# A minibinder on the helical face of a CBS domain protein

The surface covered by this binder is built mainly from helices. Leucine and valine side chains form a nonpolar patch, bordered by glutamates, a glutamine and a stretch of loop. The target is a CBS domain-containing protein from Gammaproteobacteria, or possibly one domain of it, and its partner is a helical minibinder of 77 residues.

Target sequence: MSDLTVSALMGKHPMAIALGTELTEVVEQLLQHKASGLPVVDANQRVVGFVSEQDCLRKLLVSSYHCEGSLIVDEFMHGEPLTVKESDSVVDVAEQMVNQKPKVYPVVDDQKRLVGLLSRHQVLRALKDTRRACDA

Starting binder sequence: SSSEEAAEALNAYGGGFRSEEERQELRAHKRELADFIRANPNDPRVKEFKIIIRLIMQMLGEENSPEAPAFYAVLAQ

Here is the predicted structure of the unmutated complex.
């Protein structure tokens, strides 16, 4: 059978945060989707950042004490997002995970446009299934 | 990478380790906000404080803890 690729496992309805999204709406998206973090995209769906629960909490706590105005995700996101491609081998991605990388990877095309999400759980499950095939 | 760099990367992407001291600070803040809401249910900041409580519960994985029902009661106000 063909090599197991990211495209075979990835979630194809990727959730993302648009640039310009206010902090409280970012948090609502994280809570609604039970996500510890989400990619941030520009108007062309290119992944330009990543934002986590920790990032949001830090900003909420500062806001509640200092009466600051609205924050938008552009102001506090991480601008060097870790991503994978649809054609990447799941085994290669798992090897990268040895360094305890994020629980979710944005999946991008050659133009860095978001096309999916790949979770650590999906990768681990796929590797377990591959091992069983070898045992047969 | 070093263990410190790996921990920072995990925290940045929501997968990091939290010390017991950090976890206790989050719990204390959550309780303080819940107490505030019980005492001040019409304060205009209550909506934001509920969001913070919900986020802390998710970050700590305490949505189903023995104490969770008391917080859900506050959130339902």
């Amino acid at each position: 059978m063909s090599d197991l690729t990211v495209s075979a496992l990835m979630g194809k309805h990727p959730m993302a945060i648009a640039l310009g999204t206010e902090l409280t709406e970012v948090v609502e998206q994280l809570l609604q989707h039970k996500a510890s973090g989400l990619p941030v995209v520009d108007a062309n769906q290119r992944v330009v950042g990543f934002v986590s629960e920790q990032d949001c909490l830090r900003k909420l706590l500062v806001s509640s004490y200092h009466c600051e105005g609205s924050l938008i995700v552009d102001e506090f996101m991480h601008g060097e997002p870790l991503t994978v491609k649809e054609s990447d081998s799941v085994v290669d991605v798992a090897e990268q995970m040895v360094n305890q990388k994020p629980k979710v990877y944005p999946v991008v095309d050659d133009q860095k446009r978001l096309v999916g999400l790949l979770s650590r759980h999906q990768v681990l499950r796929a590797l377990k299934d591959t091992r069983r095939a070898c045992d047969a | 990478s070093s263990s410190e760099e790996a921990a920072e990367a995990l925290n940045a992407y929501g997968g990091g380790f939290r010390s017991e001291e950090e976890r206790q600070e989050l719990r204390a803040h959550k309780r303080e906000l819940a107490d505030f809401i019980r005492a001040n249910p019409n304060d205009p900041r209550v909506k934001e404080f509920k969001i913070i409580i919900r986020l802390i519960m998710q970050m700590l994985g305490e949505e189903n803890s023995p104490e969770a029902p008391a917080f859900y009661a506050v959130l339902a106000q």

Every verdict on binding, like every structure here, comes from computation rather than measurement.

In the starting model, binder helix 3 lays Ile51, Ile52, Leu55, Ile56 and Met59 over a patch that includes target Val27, Leu57, Leu60 and Leu61. Binder Arg54 and Gln58 add polar contacts, and His29 reaches in from helix 2. Each variant makes one replacement in the incumbent, the best design so far, and is compared with it.

## Helix 1 and the adjoining loop

Y13V is predicted to be strongly deleterious, and the starting design remains the incumbent. Binder Tyr13, in helix 1, has no persistent contact with the target at this stage, yet the valine variant cannot be placed reliably. A large aromatic side chain gives way to a small one less suited to helices, but the starting contacts do not explain the loss.

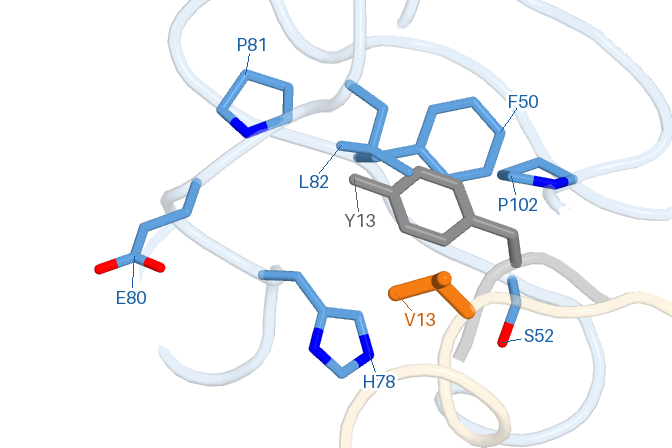
Y13V laid onto the incumbent's pose, with the old side chain in gray, the new one in orange, and target Phe50, Ser52, His78, Glu80, Pro81, Leu82 and Pro102 in blue. In every panel, a dashed line is a polar contact in that particular model; some don't hold up in repeat predictions, and the text doesn't count them.

A9L, in the same helix, is predicted to be beneficial and is carried forward. Neither alanine nor leucine touches the target consistently here, although binder Glu48 gains a hydrogen bond to target Ser64 elsewhere. The effect may be indirect, perhaps through the way the binder's helices settle together.

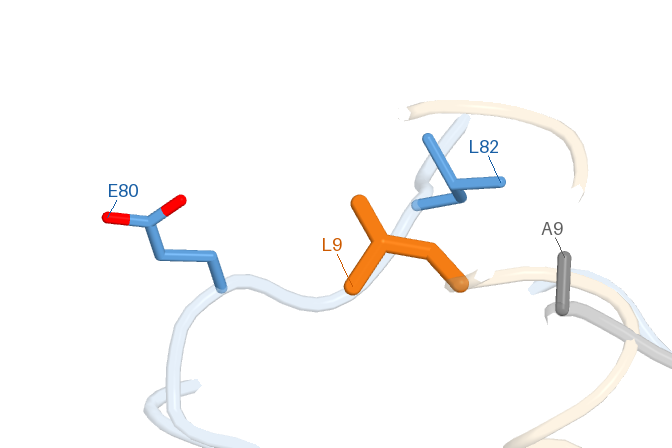
A9L with target Glu80 and Leu82.

The prediction for R18V is deleterious, so arginine stays. From its loop, binder Arg18 grazes target Glu53 and Gln54, whereas valine brushes only Gln54 and the binder shifts position. Losing a positive charge near the glutamate is a plausible cost, even without a salt bridge.

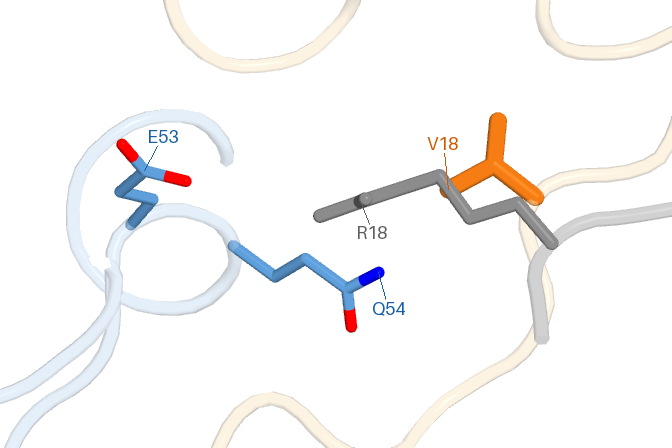
R18V with target Glu53 and Gln54.

## Helix 3 along the nonpolar patch

L55Q is predicted to be strongly deleterious. Binder Leu55 rests against target Val27, Glu53, Cys56 and Leu57, and with glutamine no dependable binding arrangement emerges. An amide probably gives up its water in this largely nonpolar site without adequate compensation.

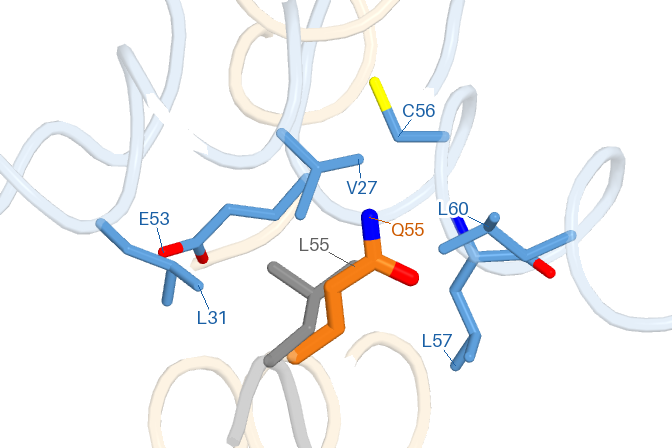
L55Q laid onto the incumbent's pose, with target Val27, Leu31, Glu53, Cys56, Leu57 and Leu60.

For L55V the prediction is also strongly deleterious, and the binder's placement is again uncertain. Valine is nonpolar, but it is shorter than leucine and branches next to the backbone. Hydrophobicity alone therefore seems insufficient to replace leucine's packing.

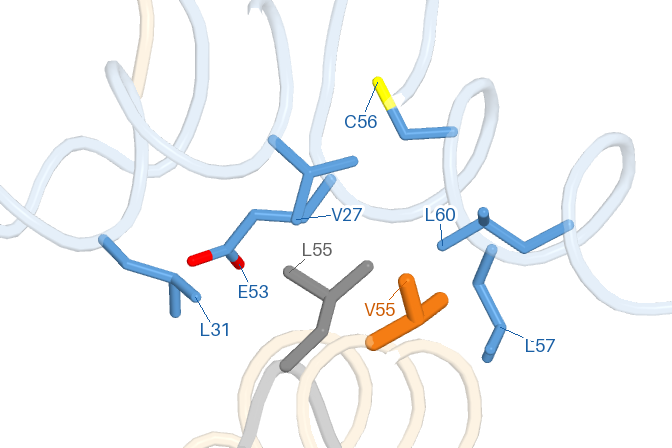
L55V laid onto the incumbent's pose, with target Val27, Leu31, Glu53, Cys56, Leu57 and Leu60.

E48R, earlier in helix 3, is predicted to be beneficial and joins A9L in the incumbent. Binder Glu48 lies against target Leu60 and Ser64 and hydrogen-bonds to that serine. Arginine keeps the Leu60 contact and bonds to target Ser63 instead, as the pose adjusts. Its long stem and hydrogen-donating tip may suit this junction of nonpolar helix and polar loop.

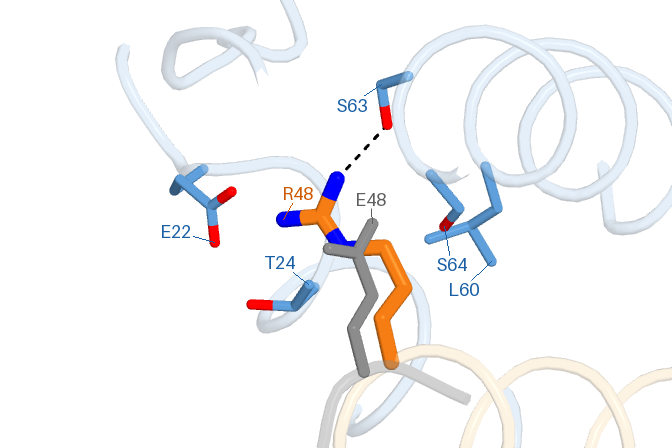
E48R with target Glu22, Thr24, Leu60, Ser63 and Ser64.

L55I has a strongly deleterious predicted effect. Isoleucine retains target Val27 and Glu53 and picks up Leu31, but loses Cys56 and Leu57. The binder moves, and its Gln58 gains packing against target Glu53. Because leucine and isoleucine are isomers, the result points to shape rather than size.

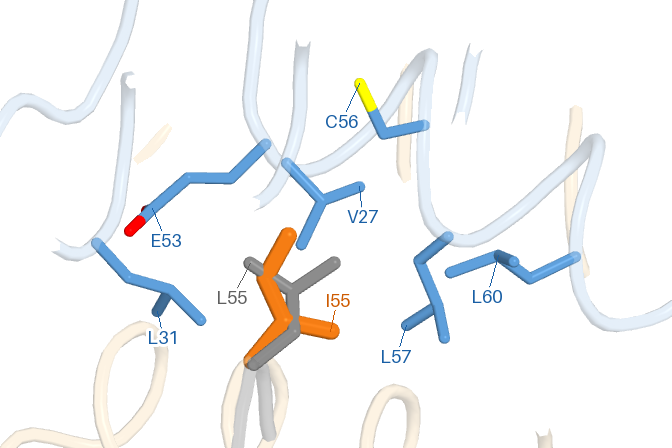
L55I with target Val27, Leu31, Glu53, Cys56, Leu57 and Leu60.

## The polar border and the patch beside it

G16D is predicted to be neutral and is not adopted. Binder Gly16, in the loop, has no regular partner on the target, and aspartate only skims target Lys103 in an altered pose. The charges are complementary, but so glancing an encounter probably offers little.

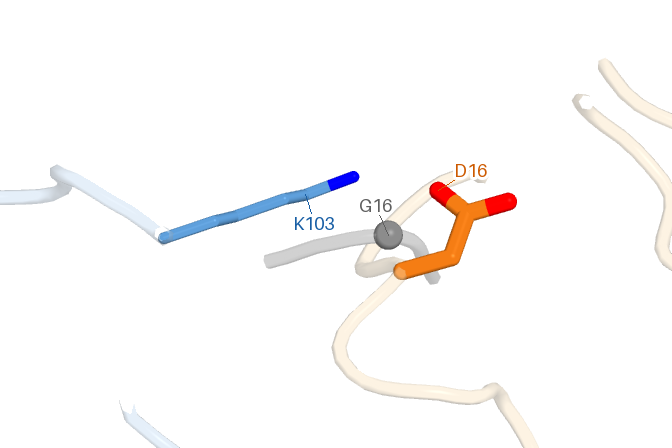
G16D with target Lys103.

With R54Y, the computed effect is strongly deleterious. Binder Arg54, in helix 3, forms a salt bridge with target Glu28 and leans on Leu31, while the tyrosine variant yields no trustworthy model of the complex. A ring can offer nonpolar surface but no positive charge, which suggests that the ion pair matters, although shape changes too.

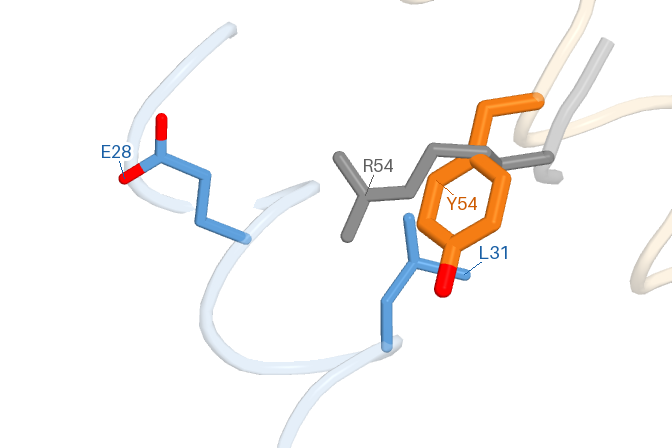
R54Y with target Glu28 and Leu31.

Q58S comes out neutral in the prediction, and the incumbent keeps glutamine. Binder Gln58 hydrogen-bonds to target Glu53 and to the backbone of Leu30 and Ala35, and it also contacts Leu31 and Lys34. Serine preserves only the bond to Glu53. That bond may be the useful one, or the position may contribute less than its contacts imply.

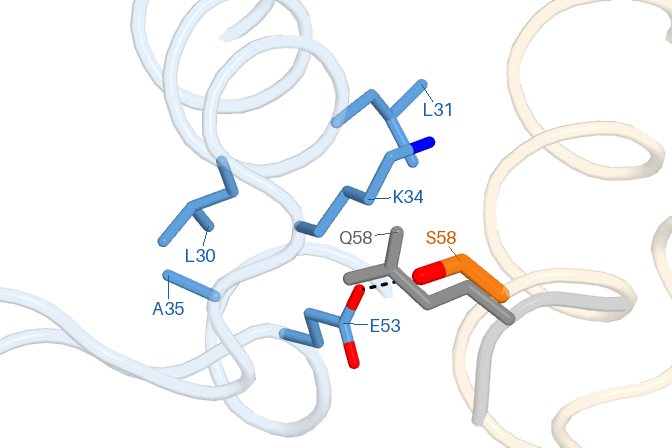
Q58S with target Leu30, Leu31, Lys34, Ala35 and Glu53.

L55S is predicted to be strongly deleterious, leaving the binder without a well-defined pose. Small and polar, serine presumably cannot fill the space that leucine occupies among target Val27, Glu53, Cys56 and Leu57.

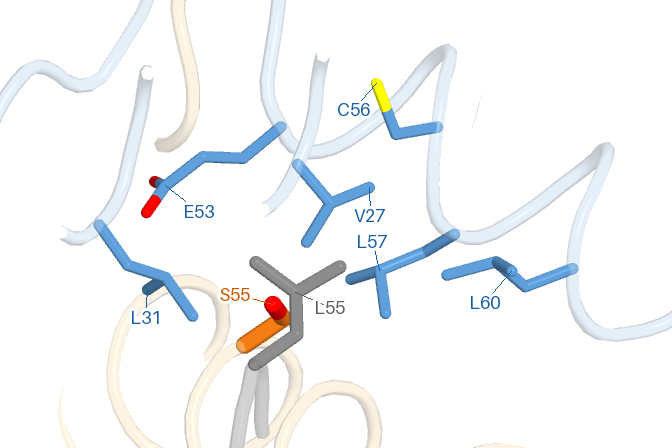
L55S with target Val27, Leu31, Glu53, Cys56, Leu57 and Leu60.

One helical turn along, M59R is likewise predicted to be strongly deleterious. Arginine keeps methionine's contacts with target Glu53, Gln54 and Leu57 and adds a hydrogen bond to Gln54, while binder Leu26 newly meets Leu57. However, binder Ile52 loses target Leu61, and binder Gln58 loses its bond to the backbone of target Leu30. Accommodating arginine seems to disturb the seating of the helix.

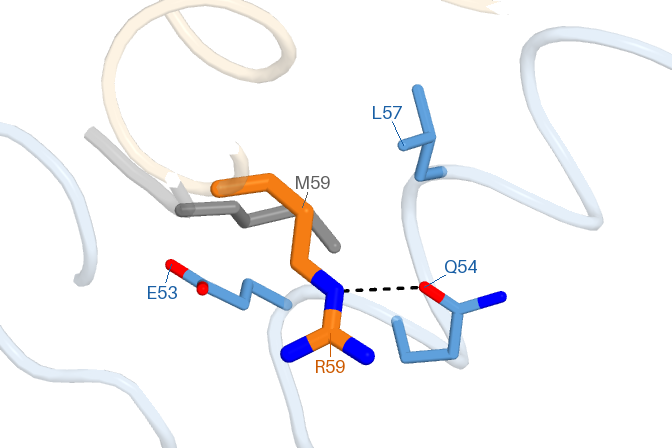
M59R with target Glu53, Gln54 and Leu57.

## The flanking helices and helix 3

L33H, in helix 2, is predicted to be beneficial and enters the incumbent alongside A9L and E48R. Binder Leu33 makes no lasting target contact, and histidine only lightly meets target Leu61. So faint a contact does not readily account for the gain.

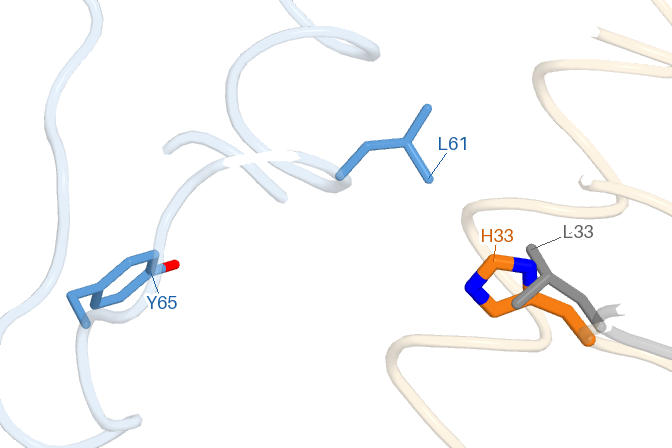
L33H with target Leu61 and Tyr65.

The predicted effect of L9I is neutral, so leucine is retained. In the current incumbent, binder Leu9 does rest on target Leu82, and isoleucine does the same. This contact appears to accept either branching pattern, unlike the site around binder Leu55.

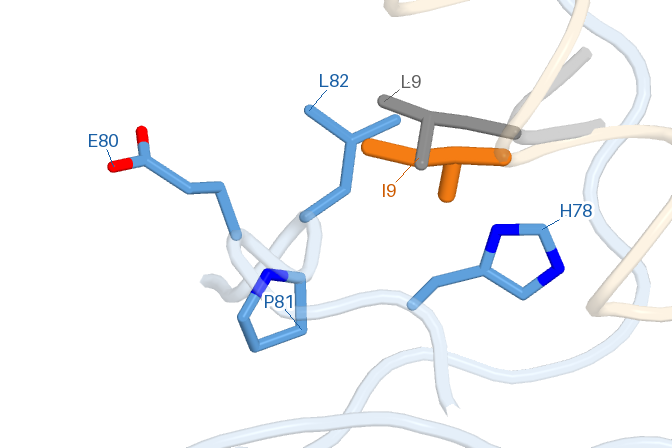
L9I with target His78, Glu80, Pro81 and Leu82.

L55H is computed to be strongly deleterious. Histidine still contacts target Val27, Glu53 and Leu57, but no longer Cys56. It hydrogen-bonds to the Glu53 backbone, and binder Arg18 gains a salt bridge to the same glutamate. These polar additions apparently cannot make up for exchanging leucine's fit for a flat, polar ring.

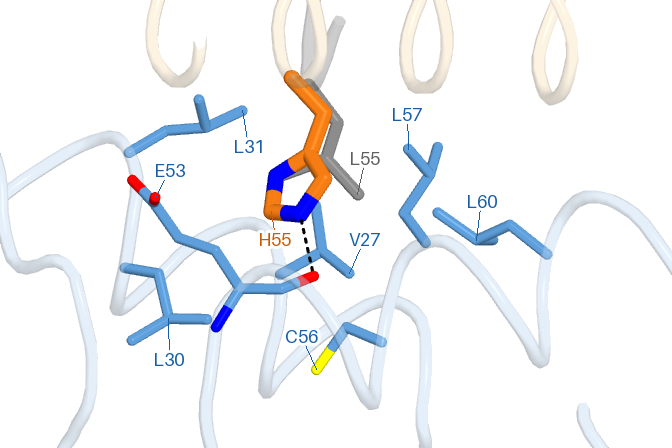
L55H with target Val27, Leu30, Leu31, Glu53, Cys56, Leu57 and Leu60.

H29L is predicted to be neutral and is set aside. Binder His29 sits against target Leu61, which leucine scarcely reaches. Close packing at this spot on helix 2 seems to matter little.

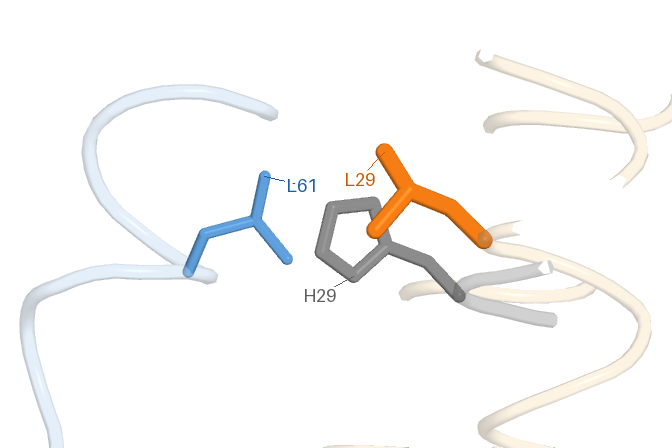
H29L with target Leu61.

For M59L, the prediction is strongly deleterious. Leucine keeps target Glu53 and Leu57 but loses Gln54, and binder Leu10 parts from target Lys101 and Pro102. As with arginine, contacts are lost away from the replacement, suggesting that methionine's slender, flexible, uncharged chain helps the rest of the interface settle.

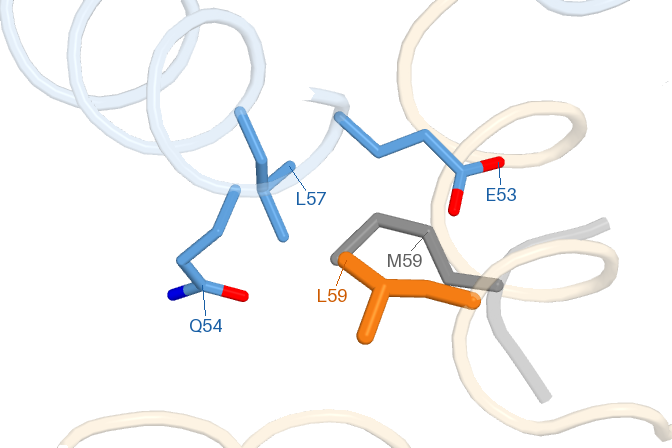
M59L with target Glu53, Gln54 and Leu57.

## The whole interface

The best design carries A9L, E48R and L33H. Its predicted binding is far better than that of the start, and its interface is modelled with confidence.

Final binder sequence: SSSEEAAELLNAYGGGFRSEEERQELRAHKREHADFIRANPNDPRVKRFKIIIRLIMQMLGEENSPEAPAFYAVLAQ

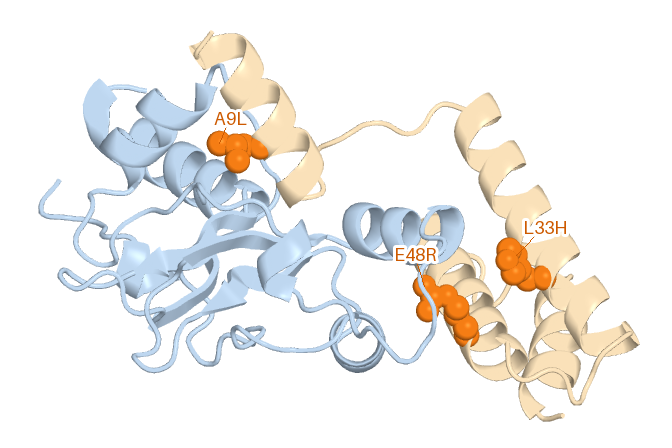
The final complex, with the target in pale blue, the binder in pale orange, and the side chains changed by A9L, E48R and L33H as orange spheres.

Helix 3 still covers the nonpolar patch, and helix 1 now engages a second surface. Binder Leu9 meets target Leu82, binder Leu10 meets Lys101 and Pro102, and binder Ala12 meets His78. The binder's Tyr13 nestles among target Phe50, Pro81, Leu82, Pro102 and Pro106 and hydrogen-bonds to the Leu82 backbone, which may explain in hindsight why valine serves so poorly there.

Against this target, the predictions favor a binder with leucine at 55 and methionine at 59, supported by the untested isoleucines at 51, 52 and 56. They also favor arginine at 54 opposite target Glu28, tyrosine at 13 and a bulky aliphatic residue at 9. Around the edges they prefer arginine at 18 and 48 and histidine at 33, while positions 16, 29 and 58 each tolerate the one replacement tried. They argue against shrinking Tyr13, removing the charge of Arg18 or Arg54, and changing the shape or polarity of Leu55 or Met59, even when a new hydrogen bond comes in exchange.